Mutations in a nanobody modelled against a PTS EIIB protein

The target was a PTS EIIB type-3 domain-containing protein from Bacillota, possibly a single domain of it: MNIYLFCSGGFSTSLLAQNMKNEFNKQGYDDIEVEAYDYGSLDDVVEDADLILLAPQIAWVKNDVNEEYPEKKVMVMEMTDFGSMNGERMVNKIKESLGI

The starting nanobody, numbered sequentially along the chain, was: QVQLQESGGGLVQPGGSLRLSCAASGSISSRNFFGWYRQTPGNQRELVATITFNGITEYADSLKGRFTISRENAENTVYLQMNSLKPEDTAIYYCKYVQFPERRRSEDYWGQGTQVTVSS

This is the structural model for those sequences.
Amino acid sequence: MNIYLFCSGGFSTSLLAQNMKNEFNKQGYDDIEVEAYDYGSLDDVVEDADLILLAPQIAWVKNDVNEEYPEKKVMVMEMTDFGSMNGERMVNKIKESLGI
Amino acid sequence: QVQLQESGGGLVQPGGSLRLSCAASGSISSRNFFGWYRQTPGNQRELVATITFNGITEYADSLKGRFTISRENAENTVYLQMNSLKPEDTAIYYCKYVQFPERRRSEDYWGQGTQVTVSS
């Protein structure tokens, strides 16, 4: 399963992705990949994505992404999860949303 | 092209206040956001606050209640009002400006950094 995080540049997205991957592994999910990409790369990588996760700073693009890729699941990170780099809360919200 | 002009830093006593400004000029897109980041020697840049073109704000948890981000869209200027300053707030403060001139195309700009020093 591929979870792709999108933001417009910045070093904190890669750290959050690593924290989430570590948390999934800790919870026994060893087949989940979490990768960070620049939003400008979305069209190039989206085919392989199972979940598109958008930073709150670009939340306005959610509707555009849903219209272009209606088969893809799209979530916007909550501001407190993004700002705190809290991998555990983000992972738990994803699990609830995906029913895993 | 976009140019950023930062101002407002300096030396202040504990408990004091400073207001940082960052103005974006040049080819400005209507969809954008500003951020303030800070960095101390030997550490990663940390997010302080962001504000989007439509006024959505975010703050680092440790700074809530003391710092206020705001913007003036007519001048494409972001402000950081920093109150009740502590020695721990001493850092270089960087303005970040991000805009979306096209659907997927982002342009990221960093300011030069503005020193804020809080000391007795």

All structures, and all judgements of whether a mutation strengthened, weakened or preserved binding, came from computation rather than measurement.

The first candidate carried I56S/T57R/E58V in CDR2, and computed binding went up. Binder Glu58 had rested against target Met79, whereas Val58 reached both Met79 and Pro56, a nonpolar patch that probably suited valine better than a charged side chain. Ser56 lost a marginal contact with Met79, Arg57 gained one, and binder Thr52 now packed against target Gln57. All three mutations entered the template, with their separate contributions unresolved.

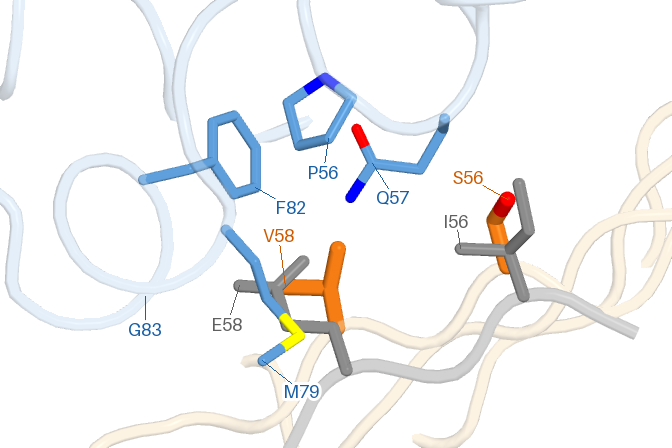
E58V and I56S near target Pro56, Gln57 and Met79, with old side chains in gray, new ones in orange and target residues in blue. Each close-up shows one of several predicted models, with close polar atoms joined by dashes; the text goes by what most predictions agree on, which may be fewer bonds.

F33Y/V58L was expected to reduce affinity. In CDR1, Tyr33 kept the phenylalanine's contact with target Gln57 and added a hydrogen bond to Ser8, while Leu58 extended from target Pro56 and Met79 to Phe82. These added contacts did not explain the decline, and the template was kept.

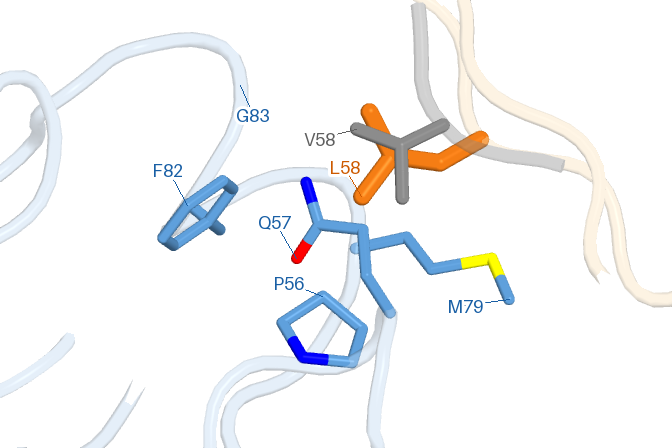
V58L beside target Pro56, Met79 and Phe82.

With R104T/D108E in CDR3, computed binding went down. Binder Arg104 had formed salt bridges with target Asp43 and Glu68, hydrogen-bonded to Tyr39 and lain against Tyr39, Leu42 and Asp43. The short, neutral threonine only grazed this acidic pocket, which was the likely cost, since binder residue 108 made little contact as either Asp or Glu. New contacts elsewhere, including binder Arg103 against target Asp64, evidently did not compensate.

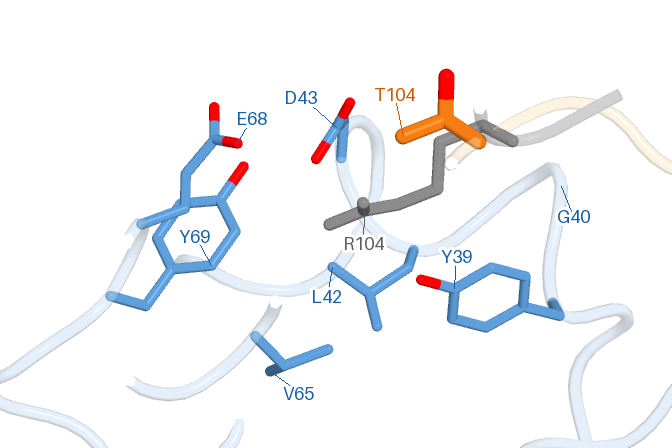
R104T with target Tyr39, Leu42, Asp43 and Glu68.

R57K/R104S also lowered computed binding. Binder Lys57 brushed target Met79 just as arginine had, but Ser104 gave up the salt bridges and hydrogen bond and retained only a faint contact with target Gly40. This again suggested that the pocket needed a long, positive side chain.

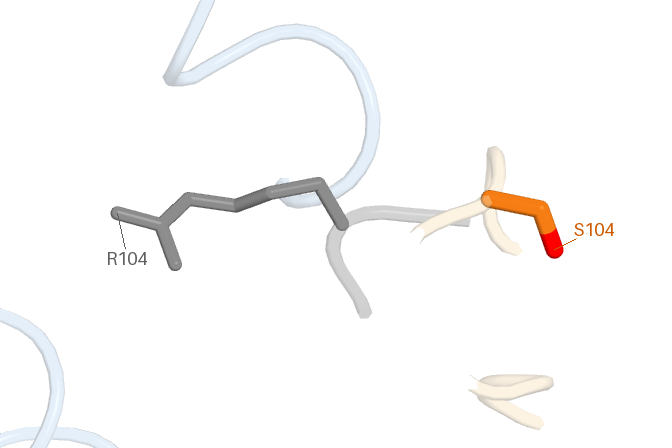
R104S, with the old binder laid onto the new pose and no target residue near enough to draw.

F33D/R57F/V58N was expected to reduce affinity sharply, and no reliable complex was modelled. The candidate replaced binder Phe33, which had lain against target Gln57, and Val58, which had covered Pro56 and Met79, with small polar residues. Loss of that nonpolar surface was a plausible cause, although Phe57, at a position that had scarcely met the target, could not be excluded.

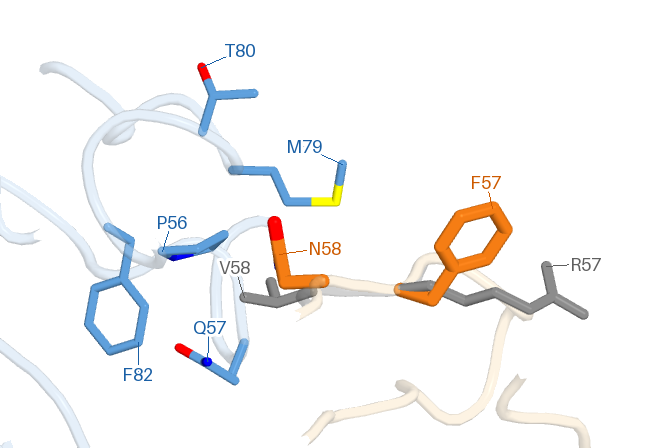
V58N and R57F laid onto the earlier design's pose, near target Pro56, Met79 and Phe82.

For Y59K/V98L/D108E, computed binding fell steeply, leaving the pose uncertain. All three original binder residues had been peripheral: Tyr59 near target Gly83, Val98 near Ser8 and Gly9, and Asp108 near Gly9 and Gly10. Such light contacts did not account for so large a loss.

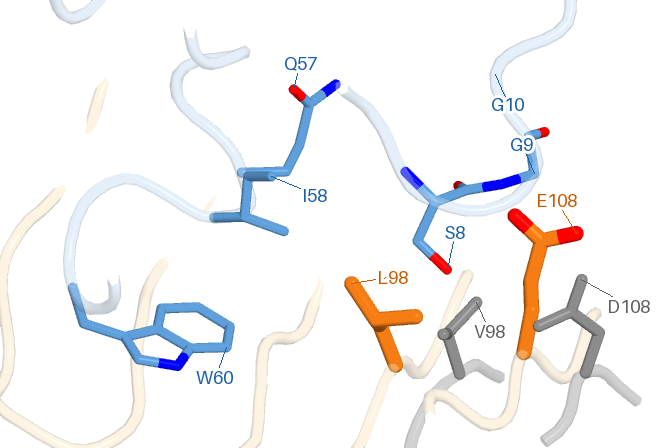
V98L and D108E near target Ser8, Gly9 and Gly10.

T50A/F53G/D108K likewise brought a large drop in computed binding, with no dependable pose. In CDR2, alanine could not make the hydrogen bond from binder Thr50 to target Gln57, and glycine removed the Phe53 ring that had packed against target Trp60. Either loss may have mattered, as may the charge reversal at binder position 108.

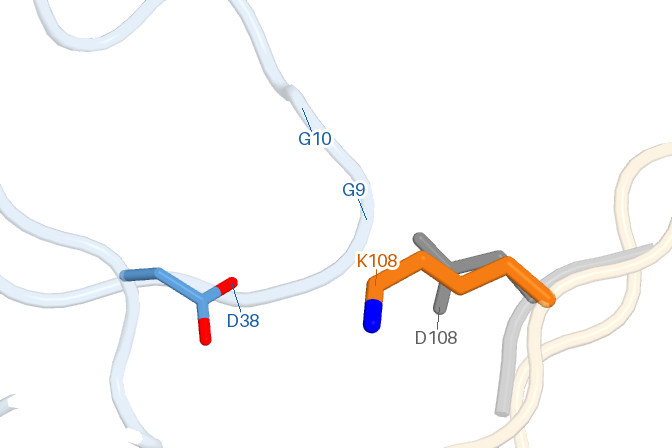
D108K laid onto the earlier design's pose, beside target Gly9, Gly10 and Asp38.

F34W/D108E was expected to enhance affinity. Binder residue 34 made no stable target contact before or after, and Glu108 only skimmed target Ser8 and Gly9, so the effect seemed indirect. Binder Ser106 gained a hydrogen bond to target Asp38, Asp61 gained a backbone hydrogen bond with target Gly83, and Lys96 exchanged its bond to the target Gly9 backbone for one to Ser8. The larger Trp34 may have adjusted the neighbouring loops, but it was not tested alone. Both mutations joined the template.

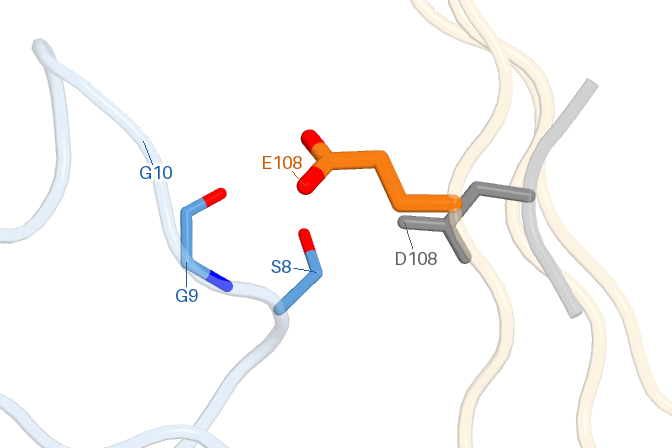
D108E beside target Ser8, Gly9 and Gly10.

With E102G/R103H/E108D, computed binding went up. Binder His103 hydrogen-bonded to target Glu68 in place of the arginine's salt bridge, so a full charge appeared unnecessary there. The restored Asp108 bonded to the backbone of target Gly9, despite lying near the similarly charged Asp38. Binder residue 102 had no lasting contact in either form, though removing its negative charge may have helped near an acidic surface. This candidate became the template.

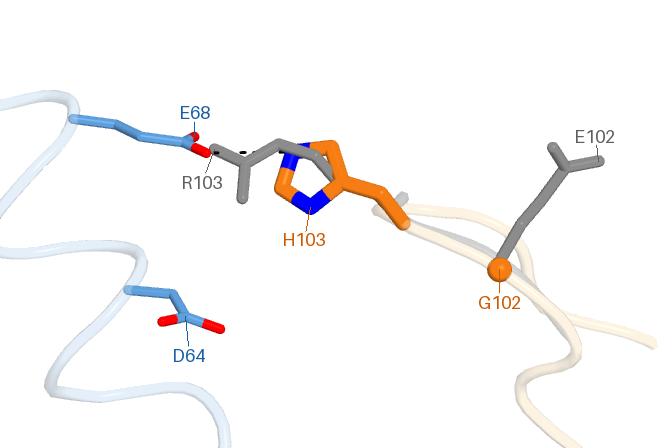
R103H and E102G near target Asp64 and Glu68.

S56G/R57W/K96Q lowered computed binding substantially. Binder positions 56 and 57 remained at the fringe of target Met79. Binder Lys96, however, had hydrogen-bonded to both target Ser8 and the Gly9 backbone, and the shorter, neutral glutamine hardly reached Ser8. Losing this hold on the loop probably outweighed a new contact between binder Gln44 and target Phe11.

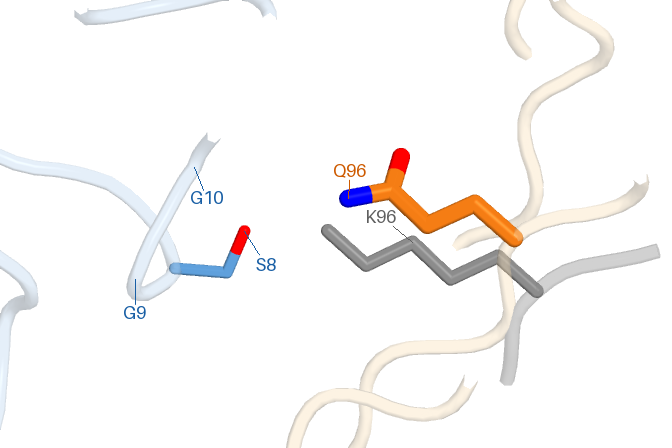
K96Q beside target Ser8, Gly9 and Gly10.

K96G/V98N/R104M was expected to reduce affinity greatly, and the binder could not be placed with confidence. Glycine removed the Lys96 side chain from the target's Ser8 loop, and polar asparagine replaced binder Val98, which by then packed against Ser8. Methionine offered much of the length of binder Arg104 but no charge for target Asp43 and Glu68. Disturbing both sites at once probably explained the result.

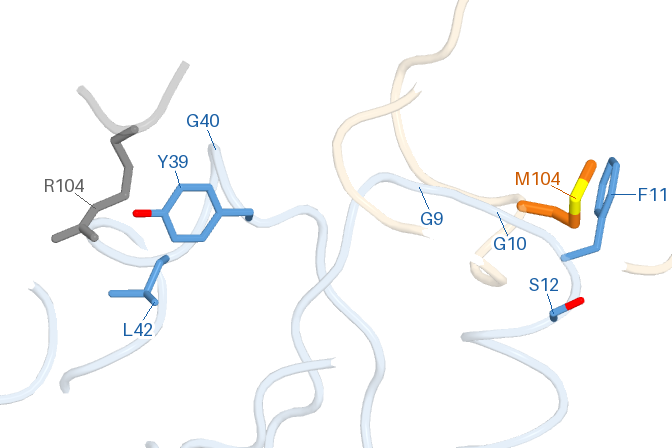
R104M laid onto the earlier design's pose, near target Tyr39, Gly40 and Leu42.

Computed binding fell markedly with F33S/V58I/D108Y, which yielded no trustworthy pose. Serine removed the binder ring beside target Gln57, and tyrosine put a bulky group where binder Asp108 had bonded to target Gly9. Both seemed likelier causes than the conservative change at binder Val58, although that position had also been enlarged in an earlier unfavourable candidate.

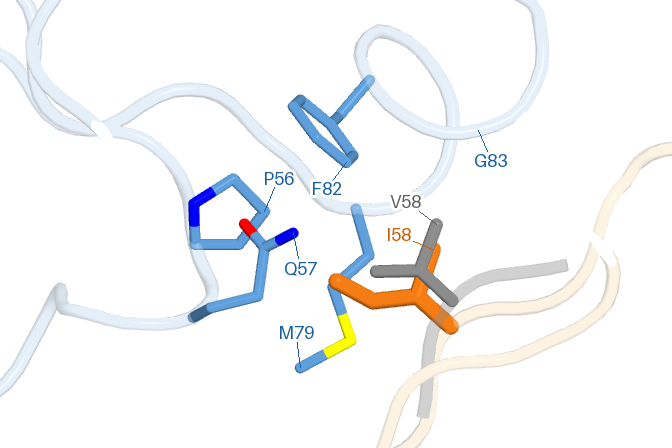
V58I beside target Pro56, Met79 and Phe82.

R31H/T52R was expected to reduce affinity severely, and the binder moved to a different pose. Binder Arg31 had packed against target Trp60, and Thr52 against Gln57. His31 and Arg52 instead packed and formed backbone-directed hydrogen bonds at the end of the target chain, with Ile100 and Gly99 respectively. Arginine may have been too large for the threonine's place in the original interface.

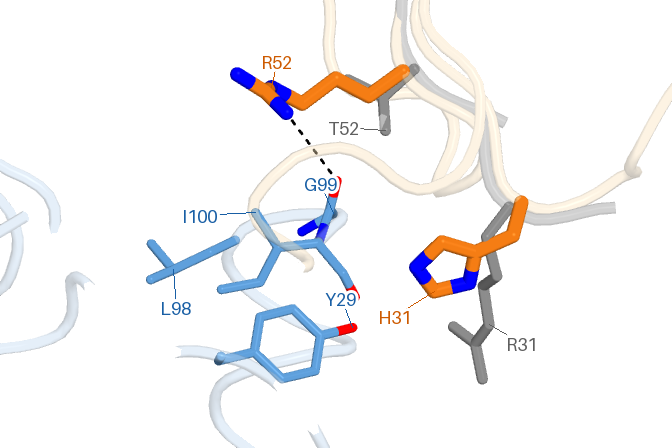
T52R and R31H, with the old binder laid onto the new pose, near target Gly99 and Ile100.

With F33W/F100L/R104D, computed binding dropped far below that of the template, and no credible complex emerged. Binder Phe100 had spanned target Tyr39, Ile58 and Trp60, a surface that leucine would probably cover less well. Asp104 would bring a negative charge toward target Asp43 and Glu68, and Trp33 might crowd target Gln57.

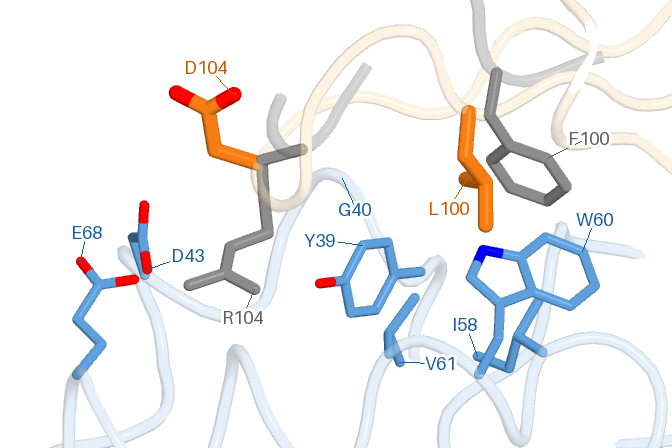
R104D and F100L with target Tyr39, Asp43, Ile58, Trp60 and Glu68.

F53Y/Y59F sent computed binding down sharply, again without a reliable pose. The changes were only a hydroxyl added to the binder ring against target Trp60 and another removed from a ring that grazed target Gly83. The Trp60 contact may have favoured a wholly nonpolar partner, but the contacts did not explain the size of the effect.

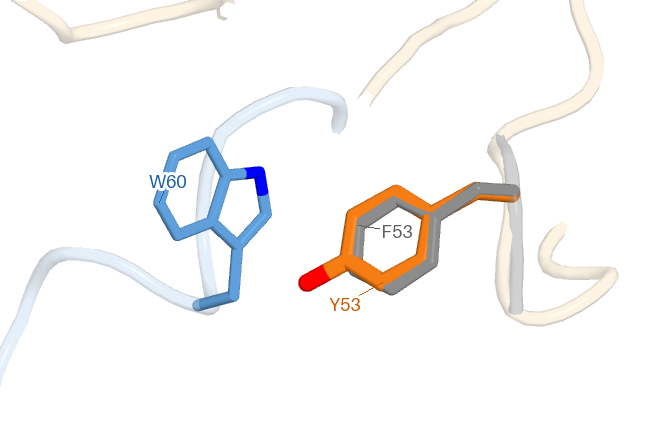
F53Y laid onto the earlier design's pose, beside target Trp60.

F53Y/R104Y/S106D was expected to reduce affinity heavily, and its pose was also unresolved. Besides repeating the change opposite target Trp60, it removed the charge that binder Arg104 had supplied to the acidic pocket. It also replaced binder Ser106, a hydrogen-bond partner of target Asp38, with an aspartate likely to repel it.

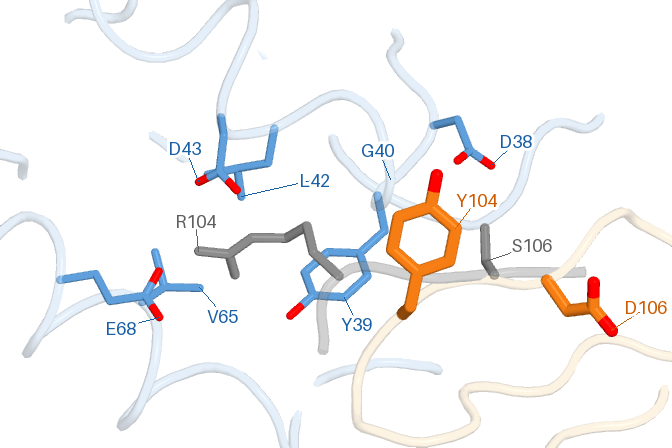
R104Y and S106D laid onto the earlier design's pose, near target Asp38, Tyr39, Asp43 and Glu68.

The best design overall carried F34W/I56S/T57R/E58V/E102G/R103H, with position 108 returned to aspartate. Its computed binding was far above that of the starting nanobody, and its modelled interface was moderately confident.

Its sequence was: QVQLQESGGGLVQPGGSLRLSCAASGSISSRNFWGWYRQTPGNQRELVATITFNGSRVYADSLKGRFTISRENAENTVYLQMNSLKPEDTAIYYCKYVQFPGHRRSEDYWGQGTQVTVSS

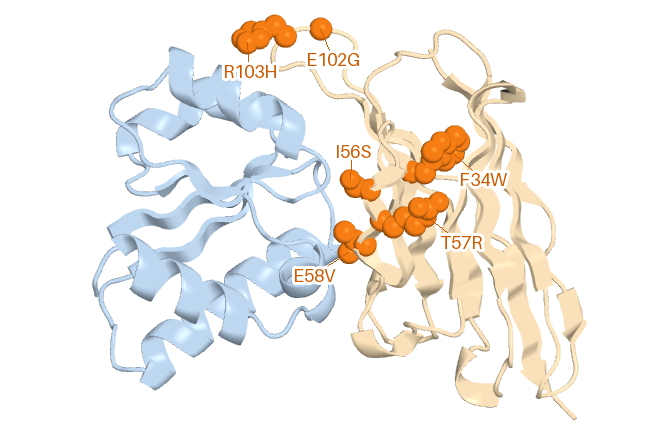
The final complex, with the target in pale blue, the binder in pale orange and side chains that differ from the start as orange spheres.

Although no mutation was tested alone, the predictions favoured a binder that held several parts of this target together. The acidic pocket at target Asp43 and Glu68 favoured the long, positive binder Arg104, supported by a hydrogen bond from His103. The target's Ser8–Gly9 loop favoured hydrogen bonds from binder Lys96 and Asp108, with Val98 alongside, while target Asp38 suited the neutral donor Ser106. Nonpolar surfaces favoured binder Phe100 against target Tyr39, Ile58 and Trp60, binder Phe53 and the long Arg31 against Trp60, and a compact binder Val58 against target Pro56 and Met79. Target Gln57 was best met by binder Phe33 and the small Thr50 and Thr52. In the framework, binder Arg45, Leu47 and Asp61 added contacts with target Phe11, Phe82 and Gly83, respectively.

The predictions argued against replacing binder Arg104 or Lys96, adding negative charge at binder positions 104 or 106, substituting the three contacting phenylalanines even with similar residues, and enlarging Thr52 or Val58. Gains in computed binding came from changes around these anchors that left them intact.